# Tuning a nanobody against a CRM domain protein

The target is a CRM domain-containing protein from Verrucomicrobiota, and the sequence used here may be just one domain of it. The site spans two helical stretches plus neighboring strands and loops, mixing hydrophobic side chains with charged ones. The binder is a 125-residue nanobody.

Target sequence: MTLSGKDRGKIKSVLKTRKVDLKLGKKGLSSNFLDEAKKVISVDKMIKVSLDADKRKRKEQTQAFAQTLGLSHISTVGRTASFCQVDEF

Starting nanobody: EVQLVESGGGLVEAGGSLRLSCVASGLTFFLMATAWFRQVPGQEREFVSHITAGGALIYYADSVKGRFTISRDNAKNAMYLQMNELKPDDTAVYYCAAIFGGPGGFSNPNNYEFWGQGTQVTVSS

The predicted pose of the binder on its target:
């Protein structure tokens, strides 16, 4: 299944205006954080999270979050990363 | 572009059953919250049922609760409405509606971006 450029643009637009669903705490990508993320994804198939202030940690967290939950990373703006449950983005 | 097509409407006797289908073109239907609305000529669209993109939350109008069941099959890009114990008051045009993510108010038709053309359901006594 291949998303059109129009479909990808719409997904980015929807996520751009979406409110942050979860903020990462001191424990990082804990099981509690991941369980809460699964609940959001089960409802909307989309999620926006606020990650660590440190850029290196944010990059690692983005990759681990997407891999662990089977998500595609859509965009990052500052500390905020957006994800969607699609096979290829 | 997303296009929604309803099917499964028809004429049925009171007490009977029908199953409506809503099939989407394009690959993004599984990312949308979806709903059924219905409309009788001269009246505003009435909320029937809503299911979230992931299927985790389901809502029904009180008038159909216990008789109608909404479901979806994301592999087929489809949403369904199983309508049992049909009454003459269920006679209407039924519409499939969708929006990416979730609407603020799931029962408000103005919160949905995409709409099908409708399928007529007529329940005779």
């Amino acid at each position: 299944m291949t998303l059109s450029g129009k479909d990808r643009g719409k997904i980015k637009s929807v996520l751009k205006t979406r409110k942050v669903d979860l903020k990462l705490g001191k424990k990082g990508l804990s099981s509690n954080f991941l369980d809460e993320a699964k609940k959001v994804i089960s409802v909307d198939k989309m999620i926006k999270v606020s990650l660590d202030a440190d850029k290196r940690k944010r990059k690692e967290q983005t990759q681990a979050f997407a891999q662990t939950l089977g998500l595609s990373h859509i965009s990052t703006v500052g500390r905020t990363a957006s994800f969607c449950q699609v096979d290829e983005f | 572009e997303v296009q929604l097509v309803e099917s499964g409407g028809g004429l049925v006797e009171a007490g009977g059953s029908l199953r409506l289908s809503c099939v989407a073109s394009g690959l993004t239907f599984f990312l949308m919250a979806t709903a059924w609305f219905r409309q009788v000529p001269g009246q505003e669209r009435e909320f029937v049922s809503h299911i979230t993109a992931g299927g985790a939350l389901i809502y029904y109008a009180d008038s159909v609760k216990g008789r109608f069941t909404i479901s979806r099959d994301n592999a087929k890009n489809a949403m369904y409405l199983q309508m049992n114990e049909l009454k003459p008051d269920d006679t209407a045009v039924y519409y499939c509606a969708a929006i990416f993510g979730g609407p603020g108010g799931f029962s408000n038709p103005n919160n949905y971006e995409f709409w099908g053309q409708g399928t007529q359901v007529t329940v005779s006594s």

Residues are numbered sequentially along each chain, not by an antibody scheme. All structures here are models, and every verdict on binding is computed from them rather than measured.

At the start, the nanobody's CDR1 loop lies against target residues M1, D7, I11, C84 and V86. CDR2 forms hydrogen bonds with the target's V43 backbone, and CDR3 meets the target's K10 and V14. Each design makes one or more swaps in the parent sequence, meaning the best so far, and is compared with it.

## 1. What do phenylalanines do at positions 27 and 57?

Together, L27F and L57F are predicted to impair binding. In the parent sequence, L27 in CDR1 touches the target's M1, and L57 in CDR2 rests on the target's V43. The variant has no reliable pose, so its contacts are unknown. The rings may be too bulky, but either swap could be responsible, and neither is kept.

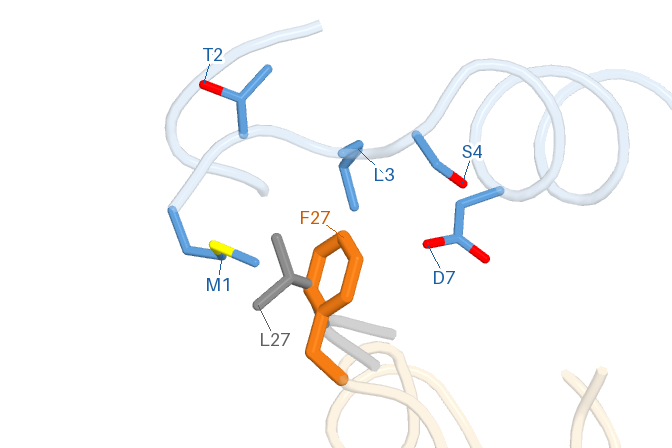
L27F near target residues M1, L3 and D7, with the old side chain in gray, the new one in orange and the target's residues in blue. These views use one predicted model apiece and draw its polar contacts as dashes; the text counts only contacts that most of the models share.

## 2. How does tryptophan fare at position 52?

T52W underperforms in silico. The CDR2 threonine sits against the target's V43 and hydrogen-bonds to its backbone, while the tryptophan version cannot be placed with confidence. A large ring system plausibly has no room where the two backbones run so close. T52 stays.

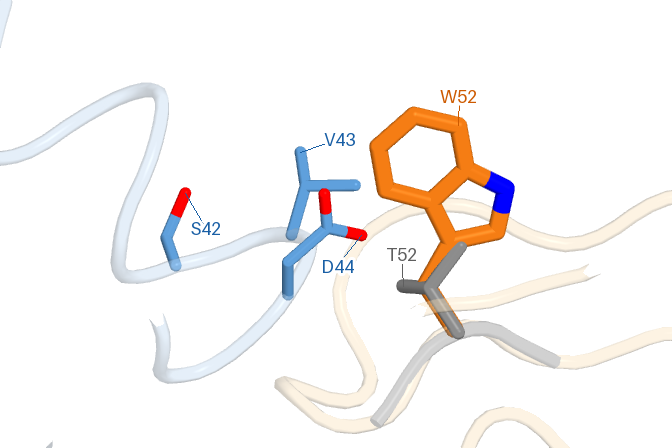
T52W laid onto the earlier design's pose, beside target residues S42, V43 and D44.

## 3. What happens with an acid at position 100?

The predicted effect of F100E is negative. F100 in CDR3 lies on the target's K10 and V14, and with glutamate the model finds no dependable pose. An acid could in principle pair with the lysine, but covering the valine and the lysine's hydrocarbon stem probably matters more. The swap is dropped.

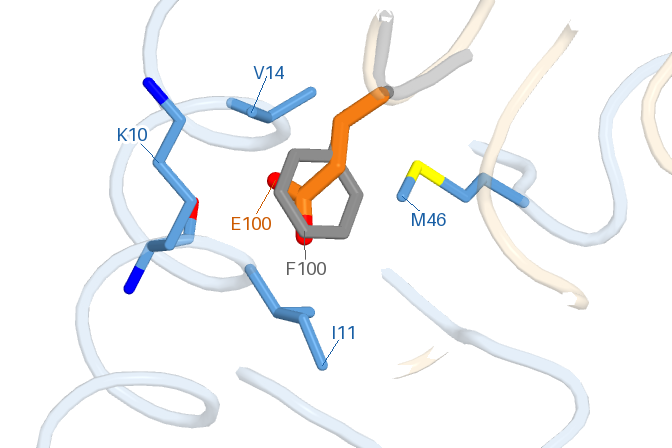
F100E laid onto the earlier design's pose, with target residues K10, I11, V14 and M46.

## 4. And with an acid at position 57?

L57E is predicted to boost binding. Glutamate leans on the target's V43 just as leucine did, and nanobody framework residues N74 and A75 now reach the target's F89. No salt bridge appears. One reading is that this position is partly exposed, so the side chain's stem can touch the valine while its charge stays in water. This design becomes the parent sequence.

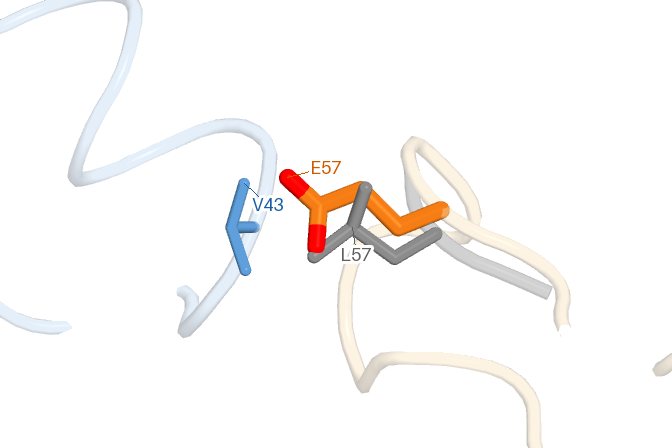
L57E next to the target's V43.

## 5. What comes of methionine at 56 with aspartate at 101?

A56M with G101D comes out far behind in the prediction. Beforehand, A56 in CDR2 sits on the target's S42 and V43, and G101 in CDR3 just grazes the target's R18, D44 and M46. Afterward there is no trustworthy pose. Methionine may be too long, or the aspartate may be repelled by D44, but this design cannot separate those ideas. Both swaps are discarded.

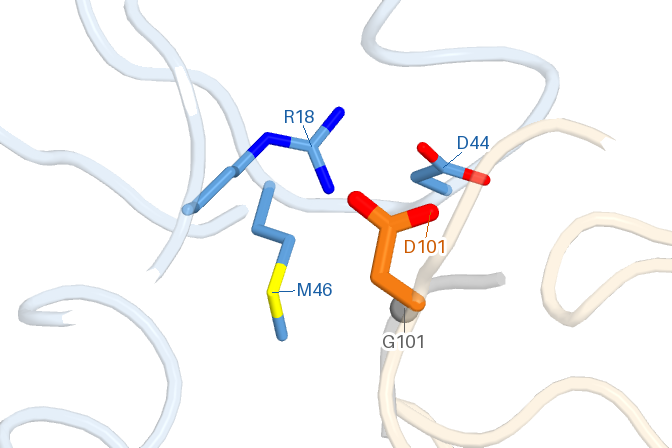
G101D laid onto the earlier design's pose, near target residues R18, D44 and M46.

## 6. How does valine compare with glutamate at 57?

E57V is predicted to diminish binding. The glutamate's contact with the target's V43 gives way to an uncertain pose. Both leucine and valine now trail glutamate in the predictions, suggesting that this spot prefers a polar tip despite its hydrophobic neighbor. E57 remains.

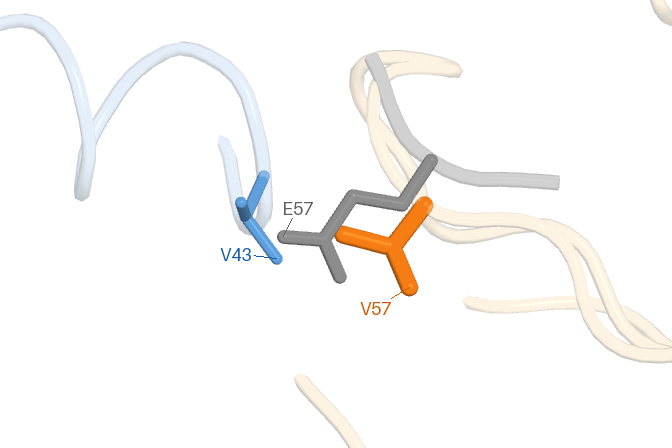
E57V beside the target's V43.

## 7. What about serine at 30 with valine at 56?

F30S plus A56V outperforms the parent sequence in silico. In CDR1, position 30 trades packing on the target's V86 for a hydrogen bond to the target's D87, a natural partner for a hydroxyl. V56 covers the target's S42 and V43 as alanine did, with a little more bulk. The nanobody's F100 also picks up target residues I11 and M46, hinting that the whole binder settles differently. The swaps share the credit and both carry forward.

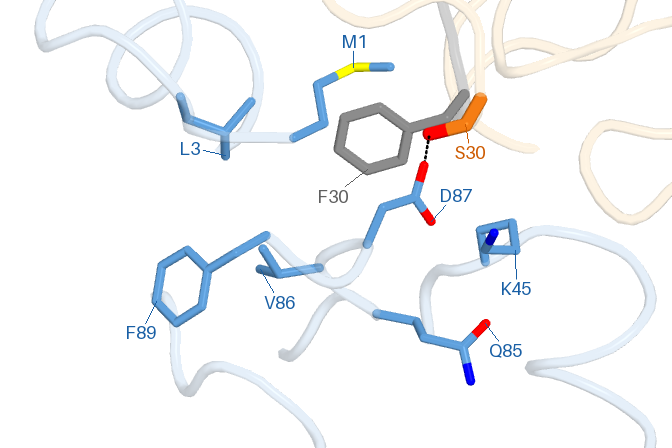
F30S among target residues including V86, D87 and F89.

## 8. Does a hydroxyl at position 29 matter?

F29Y leaves predicted binding about the same. Neither ring makes lasting contact with the target from this CDR1 position, which likely explains the tie. The nanobody's L31 regains a contact with the target's C84, to no clear benefit. F29 stays.

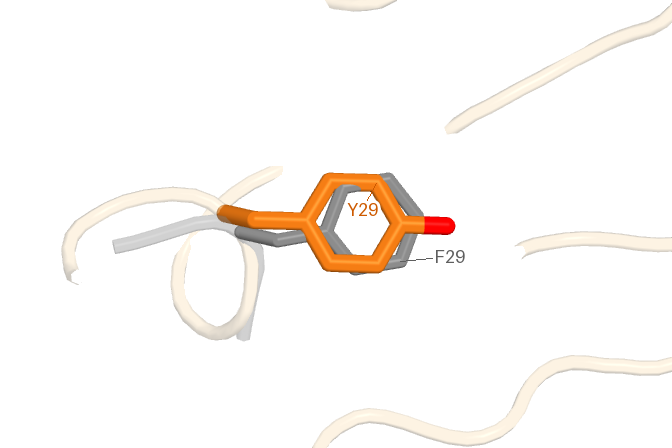
F29Y, with no target residue close enough to be drawn.

## 9. How does serine fare at position 52?

T52S is predicted to improve binding. In the current pose threonine simply packs against the target's V43, and serine does likewise. The new contacts are over in CDR1, where L31 gains the target's M46 and C84. Removing a methyl group may let the nanobody sit closer, which would also fit tryptophan's predicted setback at this position. S52 joins the parent sequence.

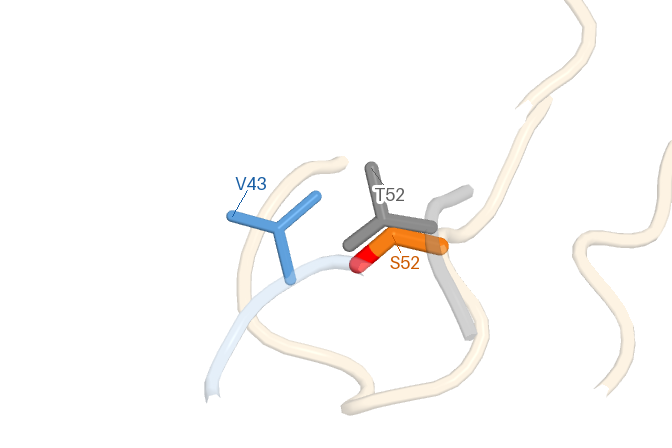
T52S alongside the target's V43.

## 10. What does serine do at position 105?

The predicted effect of G105S is neutral. This CDR3 position has no stable contact with the target as either glycine or serine, so the hydroxyl apparently has nothing there to engage. The swap is not adopted.

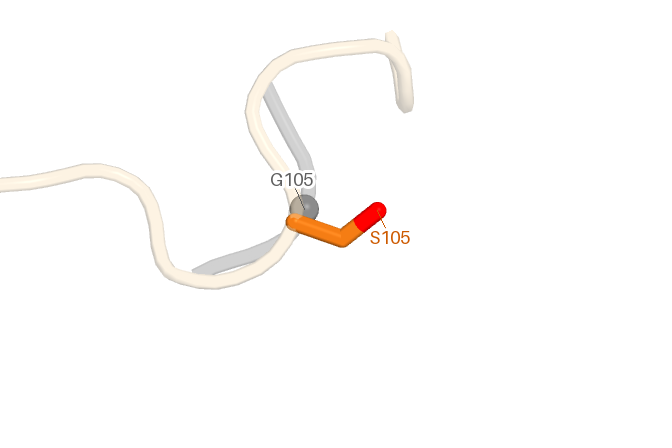
G105S, with no target residue near enough to show.

## 11. What follows from swaps at 28, 100 and 102 together?

T28V, F100Y and G102P come out ahead in the prediction. In CDR1, V28 keeps threonine's contact with the target's L3 and adds the target's D7. In CDR3, Y100 covers the same target residues as phenylalanine: K10, I11, V14 and M46. P102 rests against the target's D44, which glycine only brushed, and may also stiffen the loop. No swap is tested alone, so the gain belongs to the set, and all three are kept.

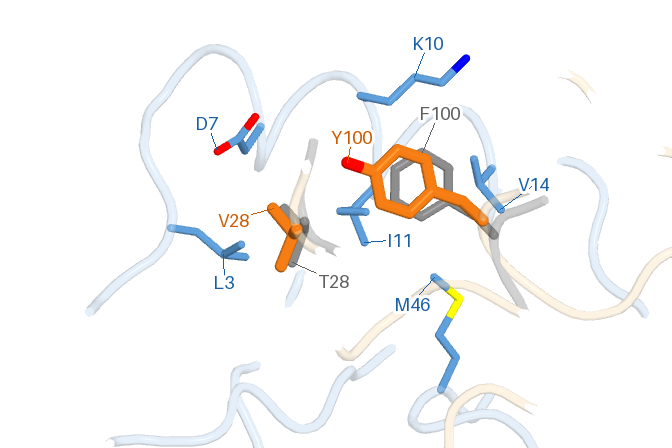
F100Y and T28V with target residues L3, D7, K10, I11, V14 and M46.

## 12. Does a positive charge at 104 make a difference?

G104K performs about level with the parent sequence in silico. Like the glycine it replaces in CDR3, the lysine finds no steady partner on the target. The nanobody's Y100 loses touch with the target's M46, seemingly at little cost. G104 is retained.

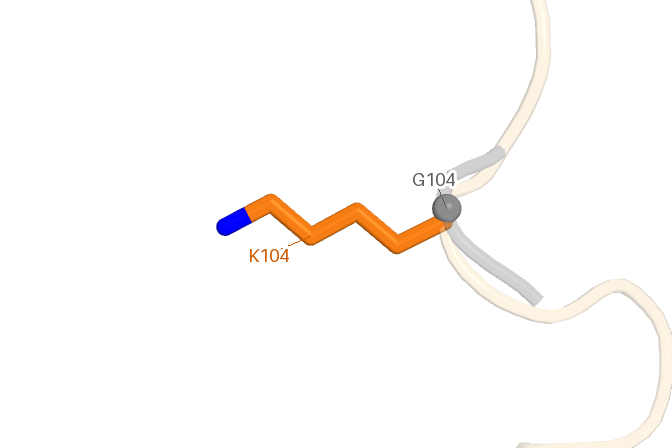
G104K, with no target residue within drawing range.

## 13. How does valine compare with leucine at 31?

L31V is predicted to impair binding severely. L31 in CDR1 reaches target residues I11, K45, M46 and C84, whereas the shorter valine falls short of C84. The nanobody's V28 gains the target's V86, and Y100 again loses M46. Since that last loss was tolerated in the previous design, the likelier cause is that valine underfills this largely hydrophobic patch. L31 stays.

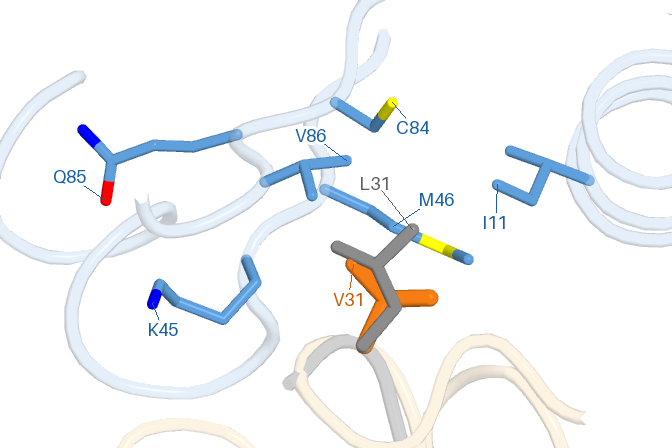
L31V amid target residues including I11, K45, M46 and C84.

## 14. What do swaps at 33, 34 and 105 add up to?

A33S, T34M and G105D produce no clear change in predicted binding. The first two lie in CDR1 and the third in CDR3, and none holds a contact with the target before or after. That probably accounts for the flat result, and the parent sequence stands.

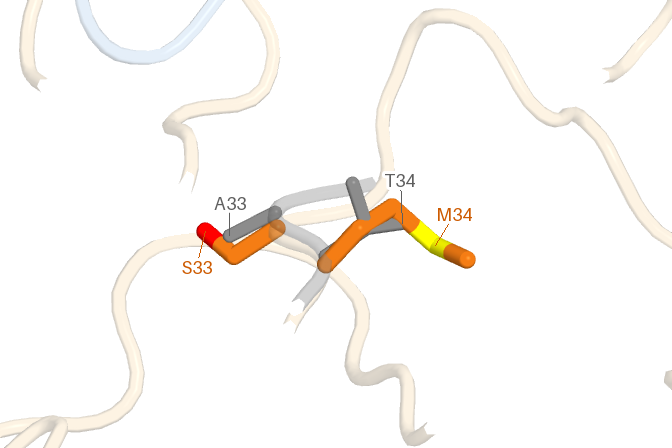
A33S and T34M, with no target residue close enough to appear.

## 15. What happens with alanine at position 113?

The predicted effect of E113A is strongly negative. E113 in CDR3 forms a salt bridge with the target's K10, while alanine, short and uncharged, makes no lasting contact. No other contact changes, which points to the charge pair as an anchor. E113 is kept.

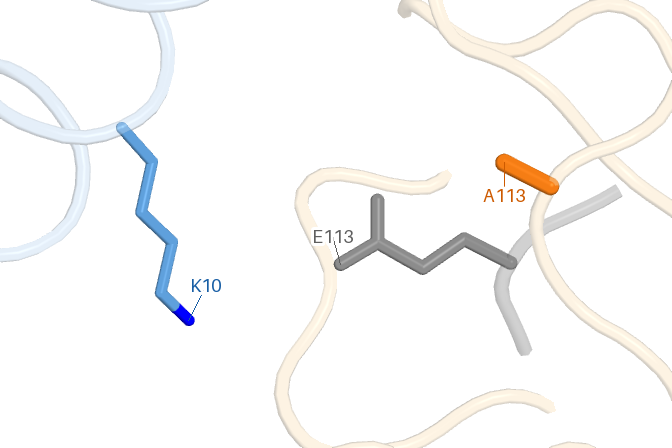
E113A opposite the target's K10.

## 16. How does isoleucine compare with valine at 28?

V28I underperforms in silico. Both side chains lie against the target's L3 and D7, so the contacts do not explain the difference, though the extra carbon may crowd a snug fit. V28 stays.

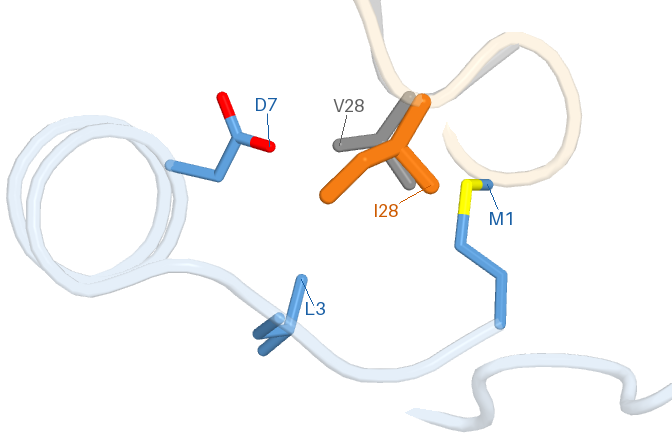
V28I beside target residues M1, L3 and D7.

## The best design

Design 11 is the best overall, carrying T28V, F30S, T52S, A56V, L57E, F100Y and G102P. It is predicted to bind far better than the starting nanobody, with moderate confidence in the modeled interface.

Final sequence: EVQLVESGGGLVEAGGSLRLSCVASGLVFSLMATAWFRQVPGQEREFVSHISAGGVEIYYADSVKGRFTISRDNAKNAMYLQMNELKPDDTAVYYCAAIYGPPGGFSNPNNYEFWGQGTQVTVSS

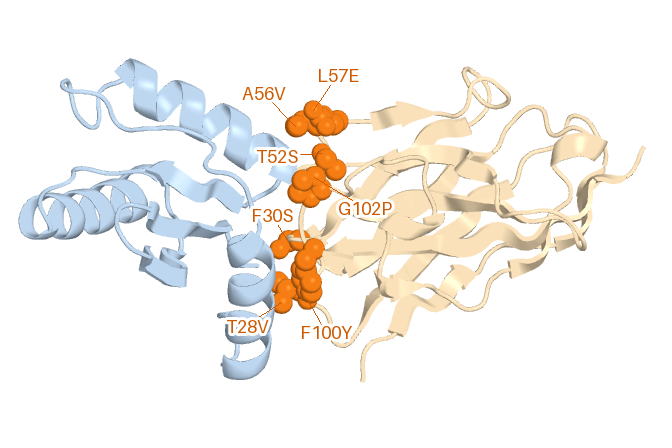
The whole final complex, with the target in pale blue, the nanobody in pale orange and the side chains that differ from the start as orange spheres.

## What this target wants from a binder

The predictions favor a hydrophobic center with a charge pair beside it. Binder position 31 wants leucine's reach across the target's I11, K45, M46 and C84. Position 100 suits an aromatic ring over the target's K10, I11, V14 and M46, and position 113 wants an acid to pair with K10.

Along the target's V43, the models favor a compact CDR2. In the final complex, S52, A53 and G54 hydrogen-bond to that residue's backbone, with V56 and E57 packed alongside. At the edges, binder V28 meets target L3 and D7, P102 meets D44, and framework residues N74 and A75 meet F89. Support for S30, V56 and P102 comes only from combined swaps, and S30's hydrogen bond is not among the final model's contacts.

The predictions argue against shortening L31, removing the charge at 113, or placing an acid at 100. They also disfavor a bulky ring at 52, hydrophobic replacements for E57, and enlarging V28 to isoleucine. The pairs L27F with L57F and A56M with G101D are disfavored too, though the responsible swap in each is unknown. The swaps tried away from the target, at 29, 33, 34, 104 and 105, make little predicted difference.